# Mutating a nanobody against a 2Fe-2S ferredoxin-type domain

The target was a 2Fe-2S ferredoxin-type domain-containing protein from Marispirochaeta aestuarii.

Target sequence: MARLTVQPENRSYPLSATVSLLNTLLRNSHPIQHKCGGKTQCGTCRIRILEGSRFLNPVGENELNRLGQENLAAGLRLACQTFAYGDVSIEIPKD

The site consisted mainly of loops, with a few helical residues. It included target Ala17 and Thr18, the region around Lys39, the stretch from Arg54 to Asn62, and Gln81, Phe83 and Tyr85.

The binder was a 125-residue nanobody, which initially met the target through all three complementarity-determining regions (CDRs) and part of its framework.

Starting sequence: QVQLQESGGGLVQAGGSLRLSCAASGRTSSVDDMGWFRKAPGKEREFVAAIRWRGGSIYYADSVKGRFAFSRDNAKNTVYLQMNSLKPEDTAVYYCVAIRYKYYYDDDNKAYFYWGQGTQVTVSS

In silico complex, binder last:
């Protein structure tokens, strides 16, 4: 079973490839901003990929439009639009 | 939904090459990504390579980057995995996968995975 690890807390949760990173965090009561409930309408569920980027679904047009190429190049993704097929380590940016 | 048929597996010596093929049929117009996963004995299934069907972005696992090359033939709804410089640790059943992401306004976003039956690749030392 793949795992989602959140730093710096070093908390690790089971990760299903069919469940978004946002819903994985919410199911485990891990705090994360998600103004639209993760329904792809806002850009508030931001995460930074620390390890495991090769396991992620590709960035789609909506995610690119909301984050922009500079943020994507810095490793940011929207947790609500991100799925992972293997072990992933992230941090949740504070602003 | 989507049916996948893999071919091209077999036995090869270390350093050798194989080319896997995967033909998709059915509701292929809704597929977002296609790719390859593999399962070795005693290990969990792992990602190998995938392509975003529209736009053509290709992603590889670090363990195969530089040795494997993913390609596609849109007219035949077929993807290929060219595997070069094969190592014994590449021994596994290789599965073709088609992935469909759905983003809902009023429900959870979902990913749907459609798997082929798998093809055995064995790399001898």
């Amino acid at each position: 079973m793949a795992r989602l690890t959140v730093q710096p807390e070093n908390r690790s949760y089971p990760l299903s490839a069919t469940v978004s990173l946002l819903n994985t965090l919410l199911r485990n009561s891990h705090p994360i901003q998600h103004k639209c409930g993760g329904k792809t309408q806002c850009g508030t569920c931001r995460i930074r990929i620390l390890e495991g980027s090769r396991f992620l679904n590709p960035v789609g047009e909506n995610e690119l439009n909301r984050l922009g190429q500079e943020n994507l190049a810095a490793g940011l993704r929207l947790a609500c639009q991100t799925f992972a097929y293997g072990d992933v380590s992230i941090e949740i940016p504070k602003d | 939904q989507v049916q996948l048929q893999e071919s091209g597996g077999g036995l090869v010596q270390a350093g050798g090459s194989l080319r896997l093929s995967c033909a998709a049929s059915g509701r292929t117009s809704s597929v977002d990504d296609m790719g390859w996963f593999r399962k070795a004995p005693g290990k969990e299934r792992e990602f190998v390579a995938a392509i975003r069907w529209r736009g053509g972005s290709i992603y590889y696992a670090d363990s195969v980057k530089g040795r494997f090359a993913f390609s596609r033939d849109n007219a035949k709804n077929t993807v290929y995995l060219q595997m070069n410089s094969l190592k014994p640790e590449d021994t596994a059943v290789y599965y073709c996968v088609a992935i469909r992401y759905k983003y809902y306004y009023d429900d959870d976003n979902k990913a749907y995975f459609y798997w082929g039956q798998g093809t055995q690749v064995t790399v001898s030392s």

Residues are numbered sequentially along each chain, not by an antibody scheme. Every structure and binding outcome here was computed, and nothing was measured. Each trial mutated the best design so far, called the template, and was compared with it.

## Trial 1: D106S

Binder Asp106, in CDR3, grazed target Lys39. With serine there, predicted affinity fell and the template was kept. The variant could not be placed reliably on the target. Losing a negative charge near the lysine may have mattered, although the original contact was faint.

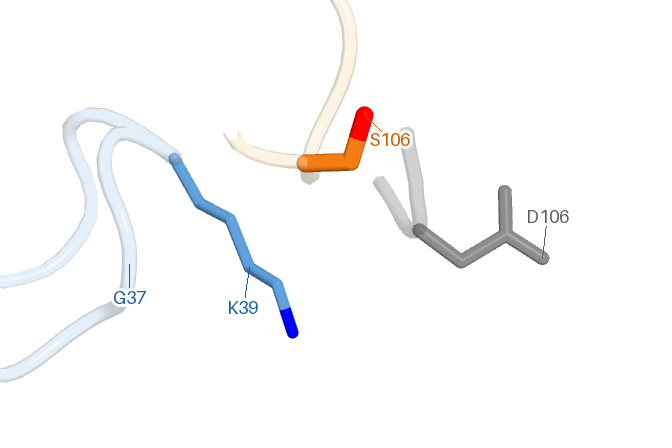
D106S is shown near target Gly37 and Lys39, with the old side chain gray, the new one orange and target residues blue. Here and below, any dashes link polar atoms that lie close in one sampled model; the description keeps to bonds found in a majority of the models.

## Trial 2: D107G

The neighboring Asp107 also lay at the edge of target Lys39. The glycine variant ranked lower and was dropped. No dependable binding geometry emerged. Glycine removes the charge and loosens the backbone, and either effect could have unsettled CDR3.

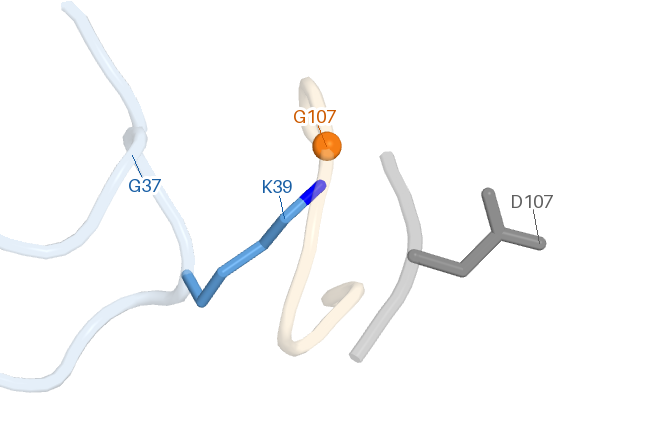
D107G is laid onto the template's pose, near target Gly37 and Lys39.

## Trial 3: Y59D/Y104F/D106E

In CDR2, Tyr59 rested against target Pro58. In CDR3, Tyr104 brushed target Lys39 and Thr40, and Asp106 brushed Lys39. The triple mutant was inferior by the score and was discarded. Its position on the target was uncertain. Trading a packing ring for a short, charged aspartate was a plausible cost, but the three effects could not be separated.

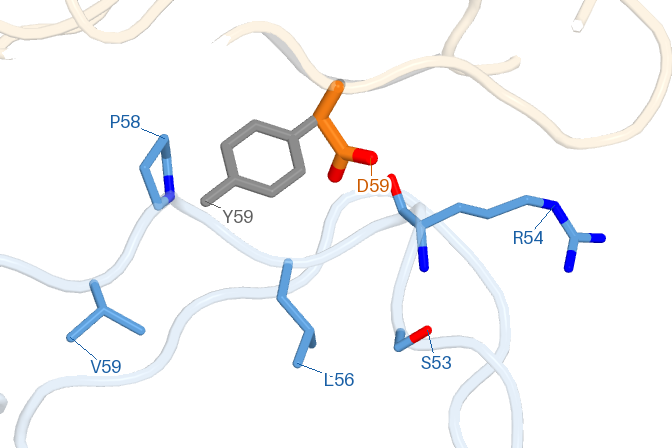
Y59D is laid onto the template's pose, with target Ser53, Arg54, Leu56, Pro58 and Val59.

## Trial 4: Y105S

Tyr105 of CDR3 leaned on target Gln41. Predicted affinity rose with serine, and this variant became the template.

The nanobody shifted, and Ser105 formed a backbone hydrogen bond with target Asn62. Binder Asp33 moved from target Pro58 to Tyr85, while framework Phe37 moved from Tyr85 to Ala17 and Thr18. Binder Glu44 lost its hydrogen bond to the backbone of target Met1. Removing the bulky ring probably allowed a better overall fit.

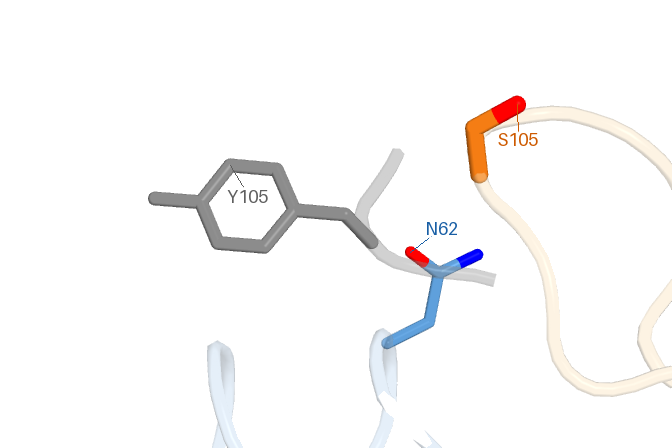
Y105S is shown beside target Asn62, with the old binder laid onto the new pose.

## Trial 5: Y59F

Binder Tyr59 now lay against target Phe55 and Tyr85. The phenylalanine variant ranked higher and was carried forward. Phe59 kept the same partners, so the contacts alone did not explain the gain. These aromatic neighbors may have suited a ring without a hydroxyl, which is costly to bury unless it finds a hydrogen bond.

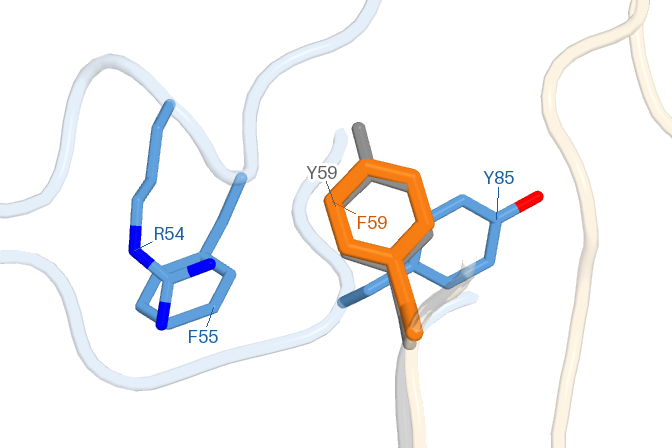
Y59F is shown with target Arg54, Phe55 and Tyr85.

## Trial 6: Y101H

Tyr101, in CDR3, pressed against target Asn57 and Phe83. Histidine caused a large fall in predicted affinity and was not retained. The modelled complex had no trustworthy arrangement. Although histidine is aromatic, its smaller, more polar ring probably could not replace tyrosine's packing surface.

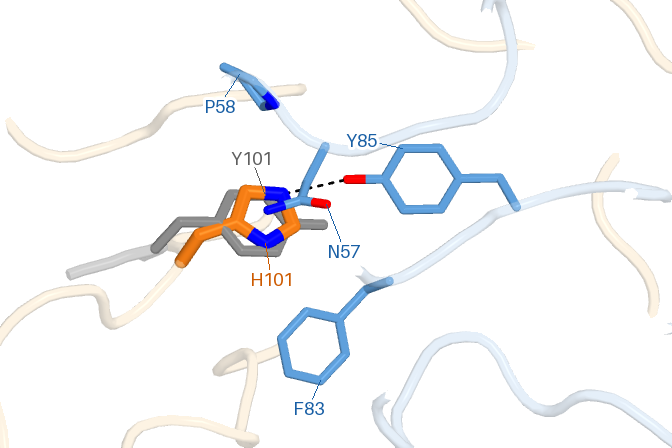
Y101H is shown with target Asn57, Pro58, Phe83 and Tyr85.

## Trial 7: R100E

Arg100 of CDR3 had no persistent partner on the target. Reversing its charge left the ranking essentially unchanged, and the template stayed. Glu100 likewise made no lasting contact, which suggested that charge mattered little at this position.

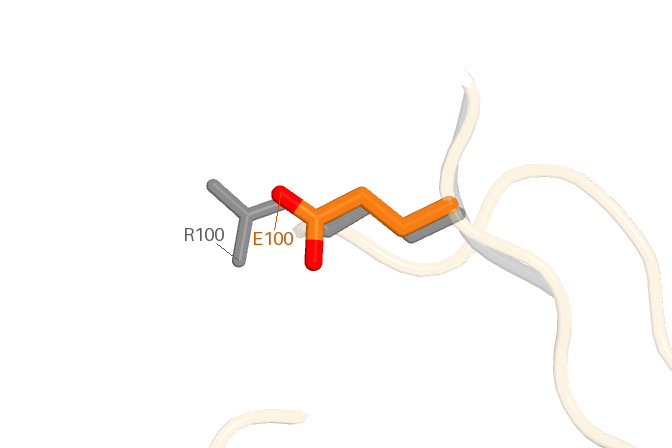
R100E is shown with no target residue close enough to draw.

## Trial 8: N109T

Asn109, in CDR3, sat against target Thr40. The threonine variant proved inferior by the score and was set aside.

Thr109 nevertheless made a backbone-to-backbone hydrogen bond with target Cys80, hydrogen-bonded to Gln81, and packed against Gln81 and Phe83. Binder Tyr104 and Asp107 gained backbone hydrogen bonds to target Asn62 and Gln81, respectively, and Asp108 met Cys80. However, framework Phe37 and Trp115 both left target Thr18. The new loop contacts may have come at the expense of the fit elsewhere.

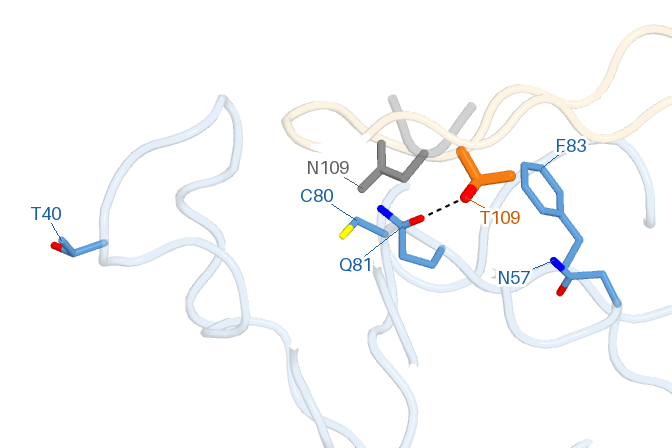
N109T is shown with target Thr40, Asn57, Cys80, Gln81 and Phe83.

## Trial 9: Y101P

Proline replaced Tyr101, the ring against target Asn57 and Phe83. This variant ranked far lower, leaving the template in place.

Pro101 only skimmed target Gly60. In the shifted complex, binder Asp32 met target Pro58, Lys102 met Gln81, and Tyr104 met Thr40. These contacts apparently could not make up for the tyrosine, and proline may also have constrained the loop.

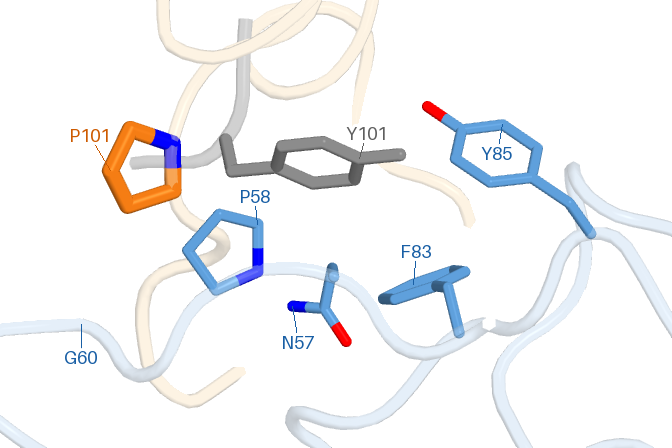
Y101P is shown with target Asn57, Pro58, Gly60, Phe83 and Tyr85.

## Trial 10: D108F

Asp108 of CDR3 made no regular contact with the target. With phenylalanine, predicted affinity fell sharply, and the mutation was rejected. The binder moved, and Phe108 merely grazed target Cys80. A large hydrophobic group with little to bury against may have disturbed the loop, but the contacts did not account for so large a loss.

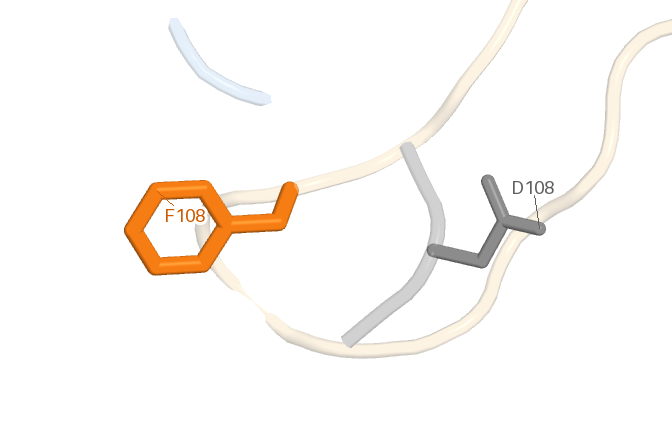
D108F is shown with the old binder laid onto the new pose and no target residue close enough to draw.

## Trial 11: S105R/D107S/A111L

Within CDR3, Ser105 lightly touched target Asn62, Asp107 had no stable partner, and Ala111 lay against target Phe83. The combination ranked below the template and was not kept.

Arg105 brushed target Glu61 and Asn62, while Ser107 and Tyr104 gained backbone hydrogen bonds to Asn62. Leu111 still packed on Phe83, but binder Tyr101 no longer did. The larger leucine may have crowded out the tyrosine, although no variant tested it alone.

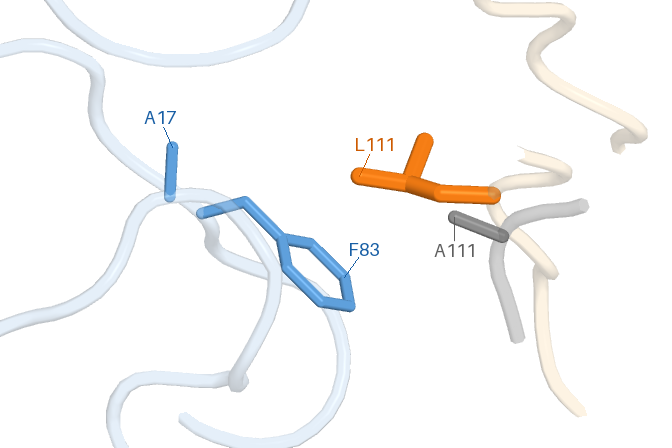
A111L is shown with target Ala17 and Phe83.

## Trial 12: Y101S

Serine was substituted for Tyr101, which lay against target Asn57 and Phe83. The result was far inferior by the score, so the tyrosine stayed. No reliable complex was predicted. Like histidine and proline, serine offered less packing surface, supporting the inference that this position needed a large ring.

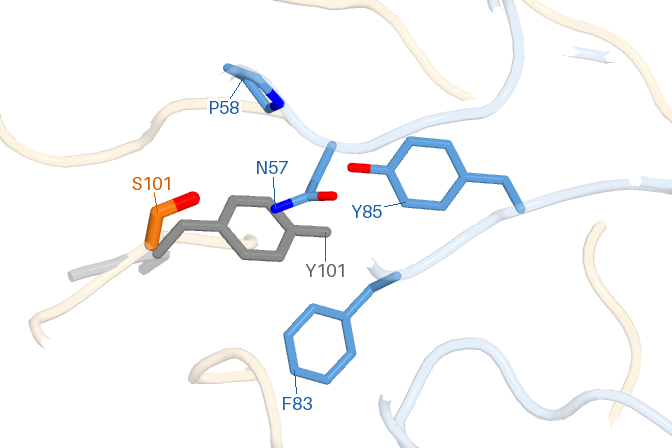
Y101S is shown with target Asn57, Pro58, Phe83 and Tyr85.

## Trial 13: D32N/D106S/F113V

Neither Asp32 in CDR1 nor Asp106 in CDR3 had a steady partner, while Phe113 in CDR3 rested on target Thr18. Together the mutations raised predicted affinity, and all three entered the template.

The binder shifted again. Val113 packed against target Ala17 and Thr18, Ser106 grazed Asn62, and Asn32 remained without a steady contact. Binder Phe47 met target Phe55, Phe59 met Arg54, and Tyr104 gained a backbone hydrogen bond to Asn62. Binder Phe37 left target Ala17 and Thr18, and Trp115 left Thr18.

The compact valine may have allowed closer seating, but no single mutation could be credited. D106S had ranked lower alone in trial 1, when Asp106 lay near target Lys39, so its effect may have depended on the pose and the accompanying mutations.

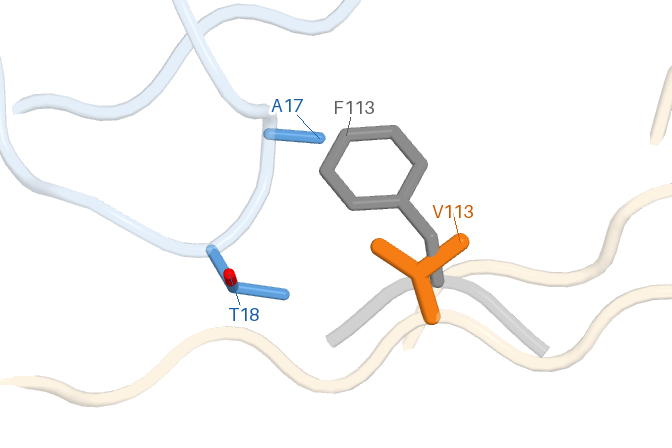
F113V is shown with target Ala17 and Thr18, with the old binder laid onto the new pose.

## Trial 14: Y101L/Y103R/N109V

In CDR3, Tyr101 now packed against target Asn57 and Pro58. Tyr103 hydrogen-bonded to Asn57 and the Pro58 backbone and lay across Pro58 and Gly60. Asn109 hydrogen-bonded to target Gln81.

The triple mutant ranked much lower and was abandoned. Its placement could not be predicted with confidence. Removing both rings and the amide together probably stripped CDR3 of its main supports, though each mutation's share was unknown.

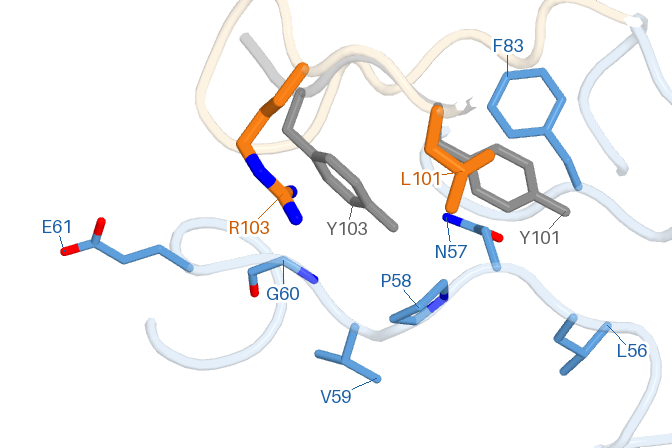
Y103R and Y101L are laid onto the template's pose, with target Leu56 through Glu61 and Phe83.

## Trial 15: Y103W

Tyr103, which hydrogen-bonded to target Asn57 and the Pro58 backbone and covered Pro58 and Gly60, was changed to tryptophan. Predicted affinity fell steeply, and the template was retained. The variant had no well-defined position on the target. Tryptophan is bulkier and lacks the hydroxyl, so it probably could not reproduce tyrosine's combination of packing and hydrogen bonding.

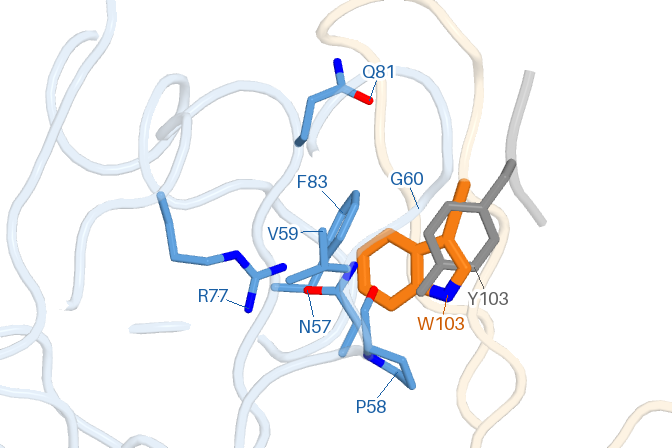
Y103W is laid onto the template's pose, with target Asn57 through Gly60, Arg77, Gln81 and Phe83.

## Trial 16: N109D

Binder Asn109 formed a hydrogen bond with target Gln81. The aspartate variant was markedly inferior by the score and was not adopted.

In a shifted pose, Asp109 hydrogen-bonded to target Ser20 and Asn23 instead, and packed against Asn23. Binder Tyr101 gained a hydrogen bond to target Tyr85, and Tyr103 a backbone hydrogen bond to Asn62. However, Phe47 left target Phe55, Phe59 left Arg54, and Tyr101 left Pro58. Binder Lys110 also approached the like-charged target Arg27. Since both aspartate and threonine ranked lower, asparagine's particular shape and neutral amide probably helped position the loop.

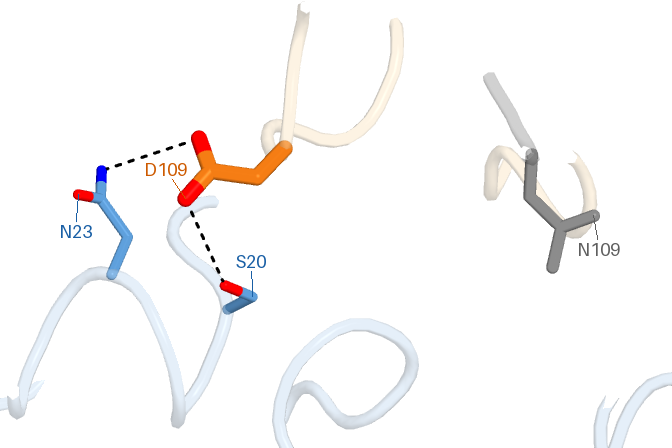
N109D is shown with target Ser20 and Asn23, with the old binder laid onto the new pose.

## The final design

The best design came from trial 13 and carried D32N/Y59F/Y105S/D106S/F113V. It ranked far above the starting nanobody, and its interface was predicted with moderate confidence.

Final sequence: QVQLQESGGGLVQAGGSLRLSCAASGRTSSVNDMGWFRKAPGKEREFVAAIRWRGGSIFYADSVKGRFAFSRDNAKNTVYLQMNSLKPEDTAVYYCVAIRYKYYSSDDNKAYVYWGQGTQVTVSS

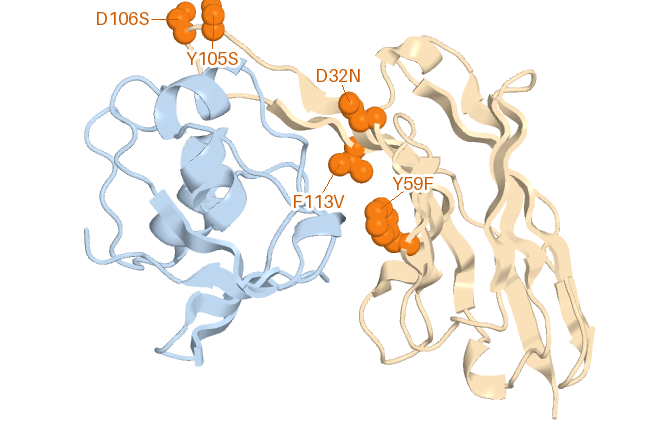
The final complex is shown with the target pale blue, the binder pale orange, and side chains that differ from the start as orange spheres.

## What the target wants from a binder

The predictions favored tyrosines at binder positions 101 and 103, against the target loop from Asn57 to Gly60. Position 101 appeared to need a broad ring, and position 103 a ring with a suitably placed hydroxyl. Asparagine was preferred at 109, where it hydrogen-bonded to target Gln81.

Elsewhere, the models favored phenylalanine at 59, beside target Arg54, and serine at 105, where the backbone at 104 and 105 bonded to target Asn62. Compact hydrophobic residues, Ala111 against target Phe83 and Val113 against Ala17 and Thr18, also appeared suitable, though neither position was tested alone. In supporting roles, binder Asp33, Ala50 and Ile99 surrounded target Tyr85, Phe47 met Phe55, Arg52 engaged Pro58 and the Leu56 backbone, and Arg45 paired its backbone with that of Met1.

The predictions argued against shrinking Tyr101, enlarging Tyr103, placing a negative charge at 109 or adding an aromatic ring at 108. They also cautioned against judging a mutation by its new contacts alone, because several variants gained hydrogen bonds, lost packing elsewhere and ranked lower.